# Fitting a nanobody to a bacterial immunity protein

Nonpolar side chains gain from leaving water, while charged ones need a partner to make the same move worthwhile. A binder must reconcile both demands at this site, where helices and loops place aliphatic and aromatic groups beside carboxylates and arginines. The target is a contact-dependent growth inhibition system immunity protein from Nocardioidaceae. All structures and outcomes here are computed rather than measured.

Target sequence: MARDRIQELPRKSLSQLEGDDWGDAPDGATPLIKKVHALRHKPVSDLSDEDLRLLLGQGEGLQWLVPIALERLELDPCASGDMAPGALREQVARVSAEYWQRHAAERTRLESVPGCDEE

Starting nanobody: QVQLQESGGGLVQAGGSLRLSCATSTHTFSKYAFAWFRQAPGKEREFVAVLSSDGVPVDYANSVKNRFTISRDNAKNTVYLQMNSLKPEDTAVYYCAAEEGENVYLFPRYYDNWGQGTQVTVSS

Co-folded model of the target and the binder:
Amino acid sequence: MARDRIQELPRKSLSQLEGDDWGDAPDGATPLIKKVHALRHKPVSDLSDEDLRLLLGQGEGLQWLVPIALERLELDPCASGDMAPGALREQVARVSAEYWQRHAAERTRLESVPGCDEE
Amino acid sequence: QVQLQESGGGLVQAGGSLRLSCATSTHTFSKYAFAWFRQAPGKEREFVAVLSSDGVPVDYANSVKNRFTISRDNAKNTVYLQMNSLKPEDTAVYYCAAEEGENVYLFPRYYDNWGQGTQVTVSS
């Protein structure tokens, strides 16, 4: 059953969207490496703010995850995950310059999100 | 954009110590995060340690925690891996990698700057 249209995109994982299944983390991998392997199997719509922060920090799935993170920040500029208020915005801002060169509209969206301390 | 050159590898008995160096020839050293990876024969390149661009050690592989220390010397534009209590399982080619920016990557695929590798062999 092919359910890969717009309605199913939020329910697909990065592994499914990329067509690249890394499998389970090696035994003895660091907690972060284990977490990234696990999160690559989680539907992108189900990723928490902390999950997004971790994946963005590793450069994972930017073309799908940056738009999701921007939607969250437009609702709550102080979104943090497990870190200080505003940590998600800070992580999105650290996305590579190469990504922003190719996604100018998303850069404009980020620049329009108020700072966390501007409330 | 940055050139990296590892040195300090060699043959050492189990329990011994080595210090690896990763020298750069660029004046932009302070813009880079640095990582060490290693590759044993027949295995994929695996994460060892990572240092943020501001010089803070960020993470270590569980297999090397409390035995290995990543550090840097800004005056010499050099990153180090101090390896203590070496085990035969540490035998590998060790690679230095660098990426400009504030993110620290634990996966090799996001590093564009690599050294040639230096062999570490730990005999039992």

Numbering runs sequentially along each chain, without an antibody scheme. Substitutions are always in the binder, and each mutant is built on and compared with the incumbent, the best design so far.

## F107M

The predicted verdict on F107M is reduced binding. In the binder's CDR3 loop, F107 rests against target W22, I33, V36 and H37. The mutant has no reliable docking geometry, but flexible methionine plausibly fills this largely nonpolar pocket less well than a flat ring.

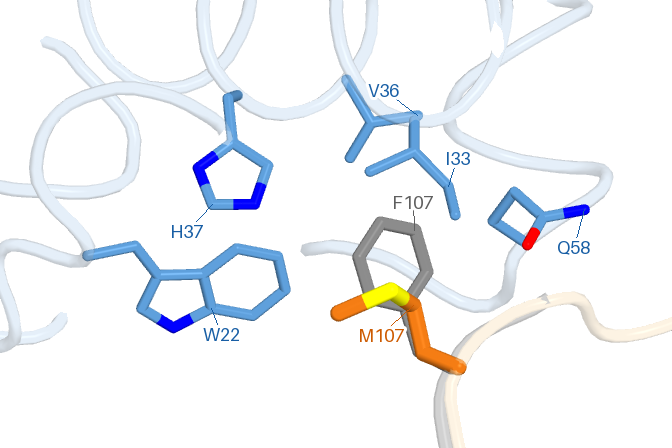
F107M overlaid on the earlier pose near target W22, I33, V36 and H37, with the old side chain gray, the new orange and target residues blue. Dashes in these pictures mark polar contacts in a single prediction; some don't hold up in repeat predictions, and the text doesn't count them.

## N103G and Y105D

Scoring places N103G with Y105D below the incumbent. Binder N103 hydrogen-bonds to target Q91 and the R94 backbone, while Y105 leans on target Q58. Both the amide and the ring are removed, and no dependable pose emerges to separate their effects.

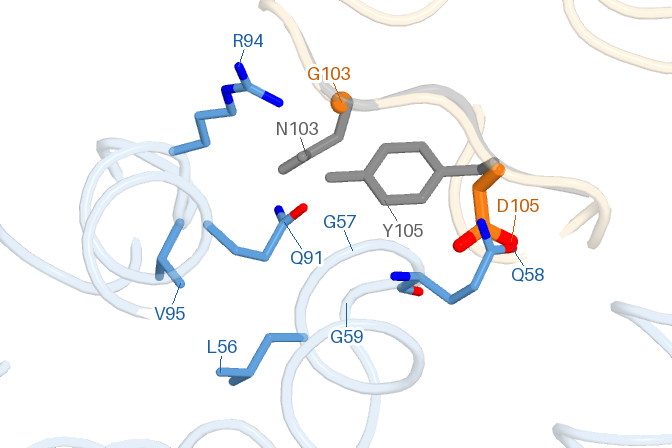
N103G and Y105D overlaid on the earlier pose near target Q58, Q91 and R94.

## Y110G

The Y110G mutant will presumably bind far more strongly, and it becomes the incumbent. The CDR3 tyrosine lay along target Q58, G59 and E60, hydrogen-bonding to the latter two; glycine makes no lasting contact. Framework N62 gains a hydrogen bond to the target G28 backbone, while binder D112 now approaches the like-charged target E98. Perhaps removing the ring lets the binder settle better, though the contacts do not explain so large a gain.

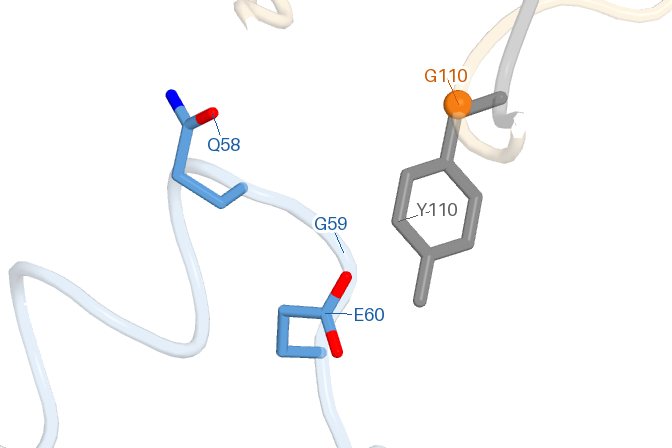
Y110G beside target Q58, G59 and E60.

## V56I, G110K and D112K

If V56I, G110K and D112K were made, binding would probably improve, so all are carried forward. K110 forms a salt bridge with target E60 and a hydrogen bond to the G59 backbone. K112 turns repulsion from target E98 into a salt bridge, while CDR2 position 56 stays out of contact. Charge complementarity is a likely explanation, although no substitution is tested alone.

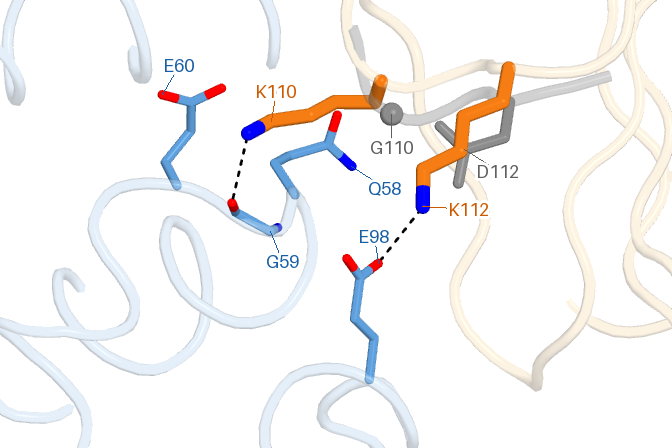
G110K and D112K with target G59, E60 and E98.

## Y105G

With Y105G, the binder is predicted to underperform the incumbent by a wide margin. Glycine removes the ring that covers target Q58, and the pose becomes uncertain. Lost surface and a looser CDR3 backbone could both contribute.

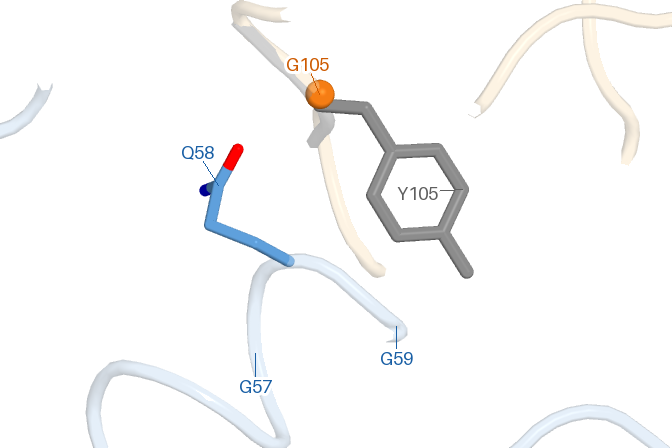
Y105G beside target G57, Q58 and G59.

## Y105H

The computed verdict on Y105H is greatly reduced binding. Histidine still touches target Q58 and adds a hydrogen bond to its backbone. That bond apparently cannot replace what the larger tyrosine ring provides.

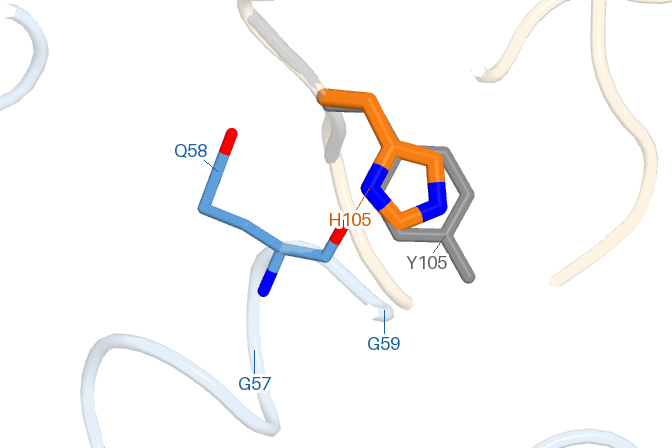
Y105H near target G57, Q58 and G59.

## A33T

Scoring puts A33T below the incumbent. Neither side chain at this CDR1 position holds a target contact, yet binder E102 loses its contact with target R94. The branched threonine may disturb CDR3 indirectly.

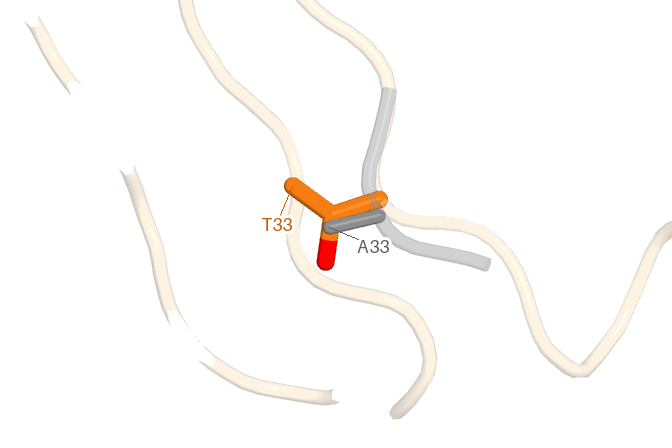
A33T, with no target residue close enough to draw.

## K31R and A33Y

The K31R and A33Y mutant is expected to bind more strongly, and it becomes the incumbent. Neither CDR1 position engages the target, before or after. However, binder N62 and S63 gain backbone-to-backbone hydrogen bonds with target G28, and Y105 reaches target G59, while K110 gives up its salt bridge to target E60. The pair seems to act indirectly, by adjusting how the binder sits.

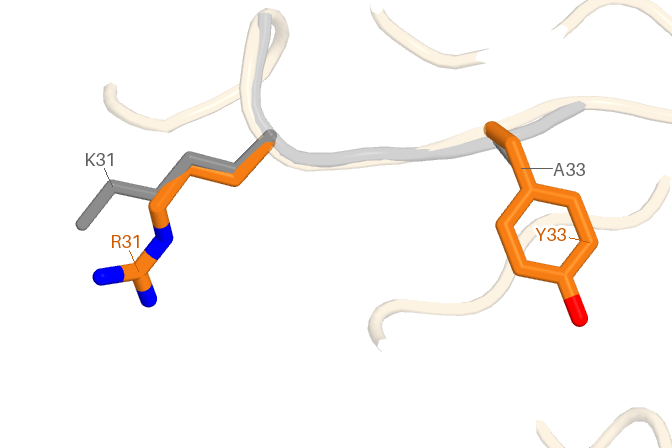
K31R and A33Y, with the old binder overlaid on the new pose and no target residue close enough to draw.

## L106F and R109E

If L106F and R109E were made, binding would probably be severely compromised. Phenylalanine keeps the leucine's contacts with target L32 and I33 and adds T30. In the incumbent, CDR3 R109 lies against target W22 and forms salt bridges with E18, D20 and E60, despite nearby R40. Glutamate loses all of these contacts, making charge reversal beside an acidic cluster the likelier cause.

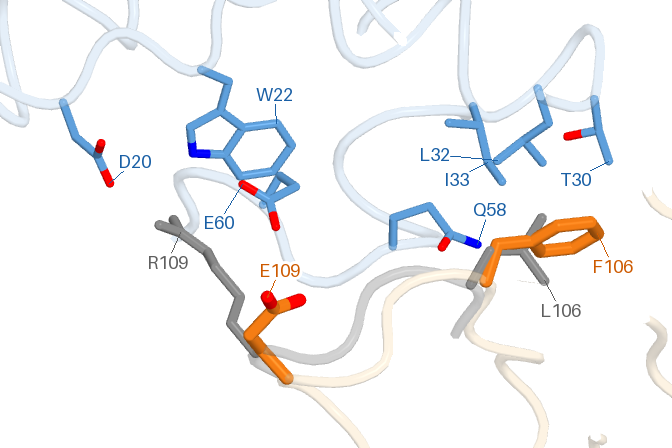
L106F and R109E with target D20, W22, L32, I33 and E60.

## V104T, L106I and K110Y

With V104T, L106I and K110Y, the modelled binder falls far short of the incumbent. Positions 104 and 106 keep their backbone hydrogen bonds to target Q58, and the restored tyrosine engages target E60 instead of G59. The framework's backbone bonds to target G28 disappear. This fits the earlier gain on removing Y110, but the other substitutions may share the cost.

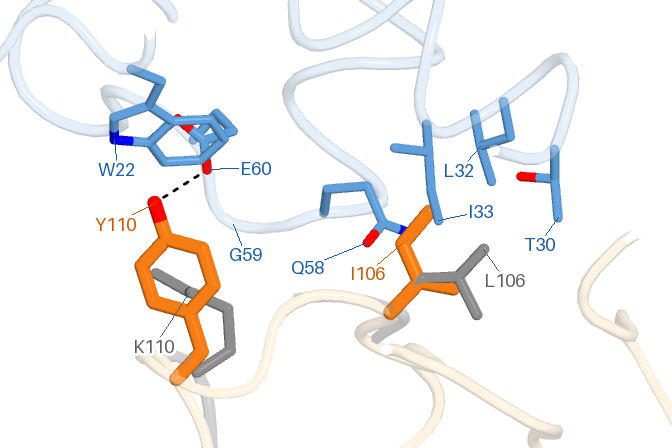
L106I and K110Y near target L32, I33, G59 and E60.

## D59L and R109Y

The predicted verdict on D59L with R109Y is much weaker binding. CDR2 position 59 loses only a glancing contact with target T30. Y109 still meets target W22 and hydrogen-bonds to E60, but a neutral ring cannot form arginine's salt bridges. Binder K110 regains its bridge to target E60, apparently without making up the loss.

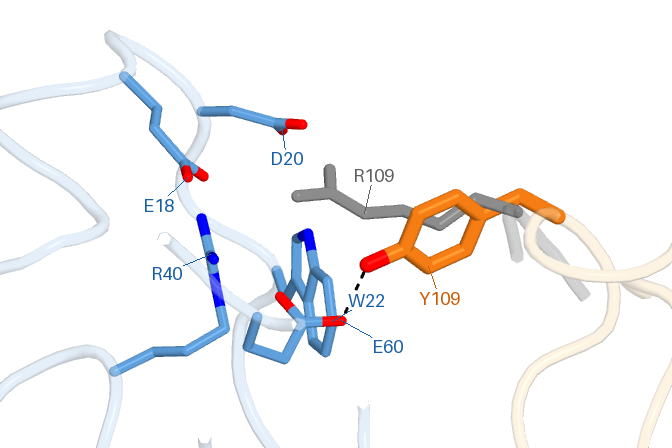
R109Y among target E18, D20, W22, R40 and E60.

## N103D, F107D and K110L

Scoring places N103D, F107D and K110L together far below the incumbent, with no trustworthy pose. D103 lacks asparagine's side-chain hydrogen-bond donor, and L110 lacks lysine's charge. D107 would have to bury a carboxylate beside target W22, I33 and V36, plausibly the heaviest penalty.

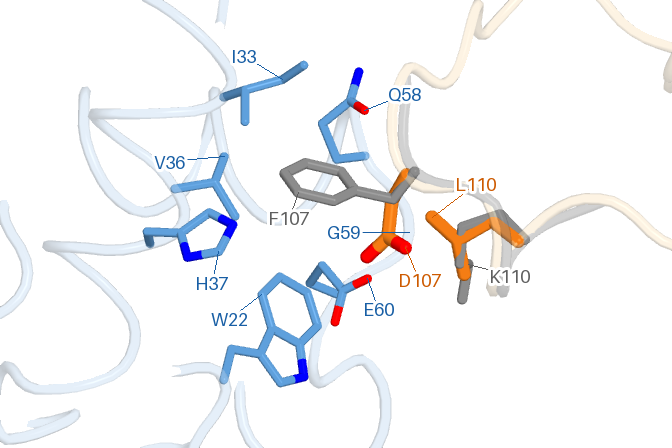
F107D and K110L overlaid on the earlier pose near target W22, I33, V36 and E60.

## F107H

The F107H mutant will presumably bind far more weakly. Histidine keeps target W22 and I33 and hydrogen-bonds to H37, but loses V36 and Q58. The backbone bonds to target G28 and the bridge from binder R109 to target E18 also go. A smaller, more polar ring seems to anchor the binder poorly.

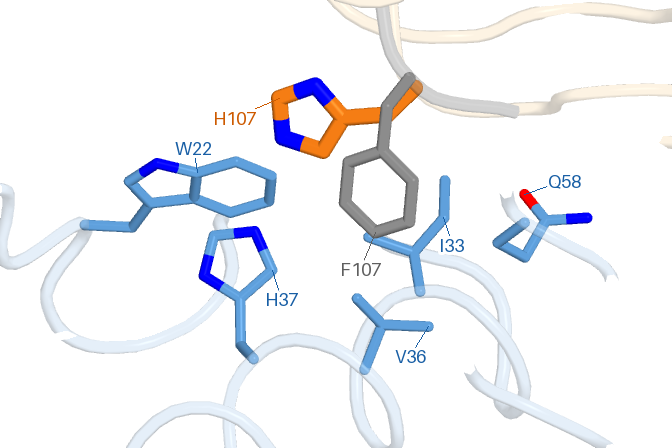
F107H among target W22, I33, V36, H37 and Q58.

## D59N and N103T

If D59N and N103T were made, binding would probably suffer greatly. Position 59 still just grazes target T30. T103 stays against target G57 but loses the hydrogen bonds to Q91 and the R94 backbone, and binder E102 slips off R94. Threonine is probably too short to stand in for the amide.

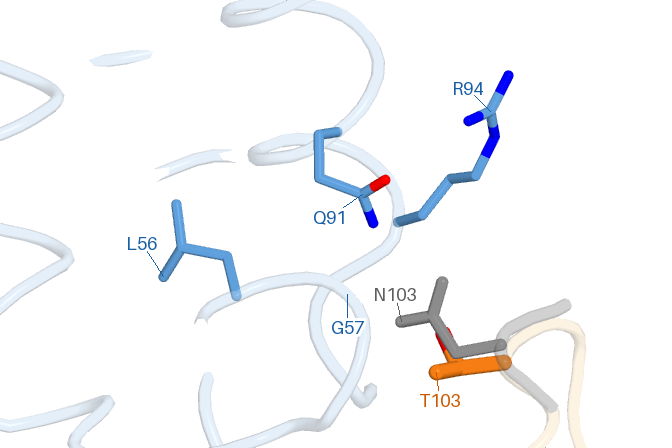
N103T with target G57, Q91 and R94.

## L106I and F107Y

With L106I and F107Y, the binder is expected to trail the incumbent badly. I106 retains the leucine's contacts. Y107 hydrogen-bonds to target H37 but leaves I33 and Q58, and binder R109 loses its bridges to target E18 and D20. Accommodating the hydroxyl may displace the ring and the loop around it.

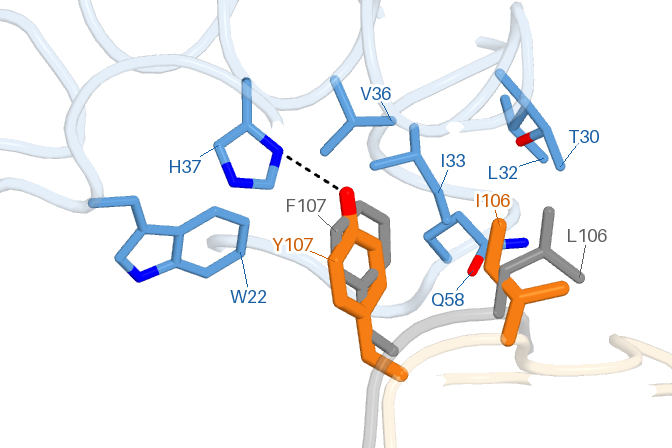
L106I and F107Y near target W22, L32, I33 and H37.

## L106I

The computed verdict on L106I alone is reduced binding. Isoleucine keeps target L32, I33 and the backbone bond to Q58, but binder S63 loses target G28 and F107 loses target Q58. Branching nearer the backbone may shift the fit. This loss is smaller than in the other mutants containing L106I, suggesting that their additional substitutions carry costs too.

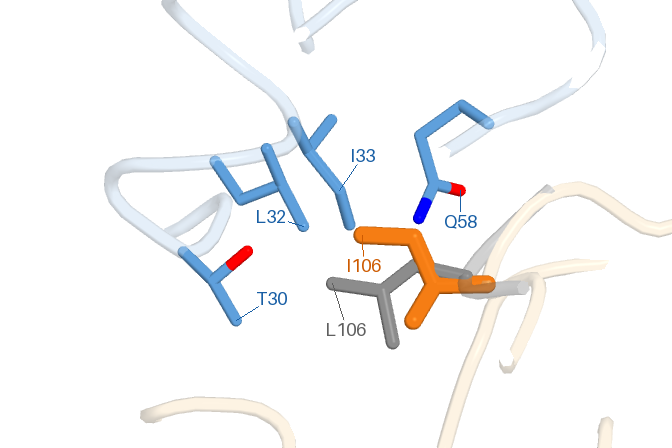
L106I beside target T30, L32, I33 and Q58.

## N103L and F107L

Scoring ranks N103L with F107L far below the incumbent. L103 touches target G57 and R94 but cannot make the amide's hydrogen bonds. L107 meets target W22 and E60, abandoning I33, V36, H37 and Q58. Hydrophobicity alone appears insufficient to replace this pair.

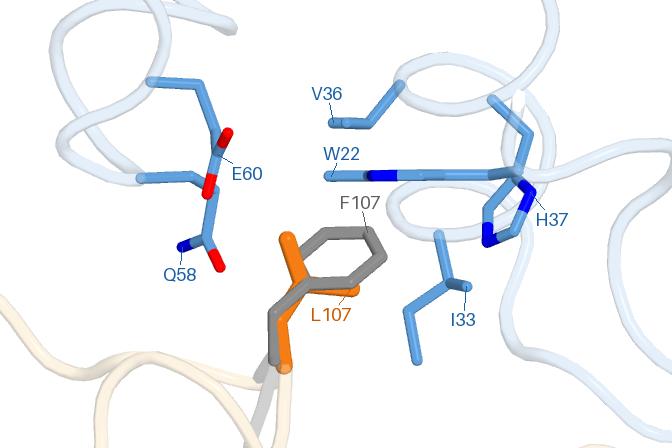
F107L with target W22, I33, V36, H37 and E60.

## Y105S and L106R

The Y105S and L106R mutant will presumably bind far more weakly, and its pose is unresolved. Serine removes the ring over target Q58 and G59, while arginine brings a charge to the position facing nonpolar target L32 and I33. Either could account for the result.

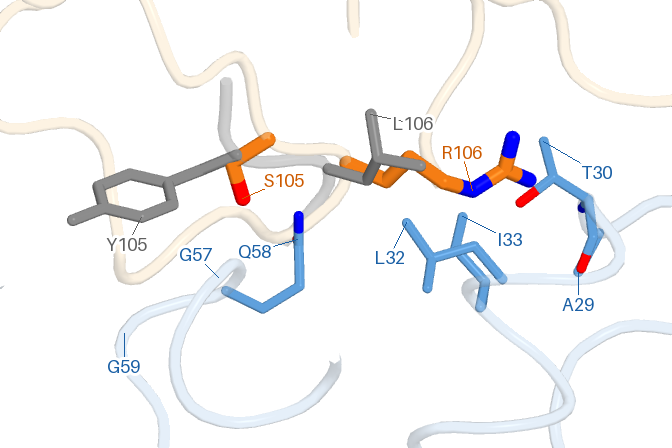
Y105S and L106R overlaid on the earlier pose near target L32, I33, Q58 and G59.

## What the target asks of a binder

The best design carries K31R, A33Y, V56I, Y110K and D112K. Its modelled interface is confident, and it is predicted to bind far better than the start.

Final nanobody: QVQLQESGGGLVQAGGSLRLSCATSTHTFSRYYFAWFRQAPGKEREFVAVLSSDGIPVDYANSVKNRFTISRDNAKNTVYLQMNSLKPEDTAVYYCAAEEGENVYLFPRKYKNWGQGTQVTVSS

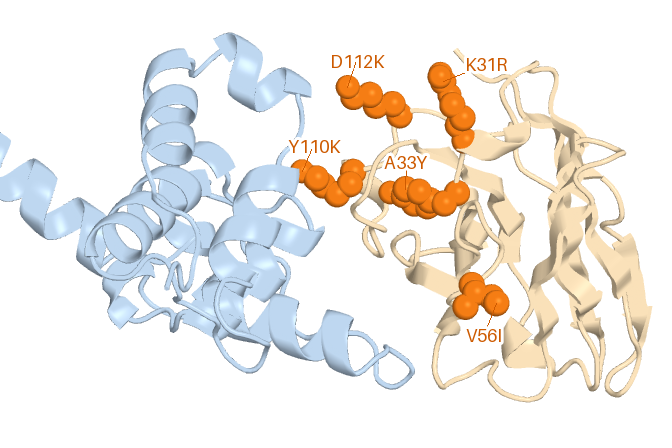
The final complex, with the target pale blue, the binder pale orange and side chains that differ from the start as orange spheres.

The predictions favor an interface carried by CDR3. At its nonpolar center, binder F107 fills the pocket of target W22, I33, V36 and H37, and L106 meets target L32 and I33, with framework F47 alongside. Binder Y105 supplies a broad ring over target Q58 and G59, while the N103 amide reaches target Q91 and the R94 backbone.

Around this center, they favor positive charge: binder R109 for target E18, D20 and E60, and K112 for target E98. Position 110 fares well as glycine or lysine, and the CDR1 pair R31 and Y33 appears to help indirectly.

They argue against replacing F107, shrinking Y105, giving up the N103 amide or the R109 charge, and placing isoleucine at 106 or tyrosine at 110, although several of these inferences rest on combined substitutions. A new hydrogen bond does not seem to repay a poorer nonpolar fit at this site.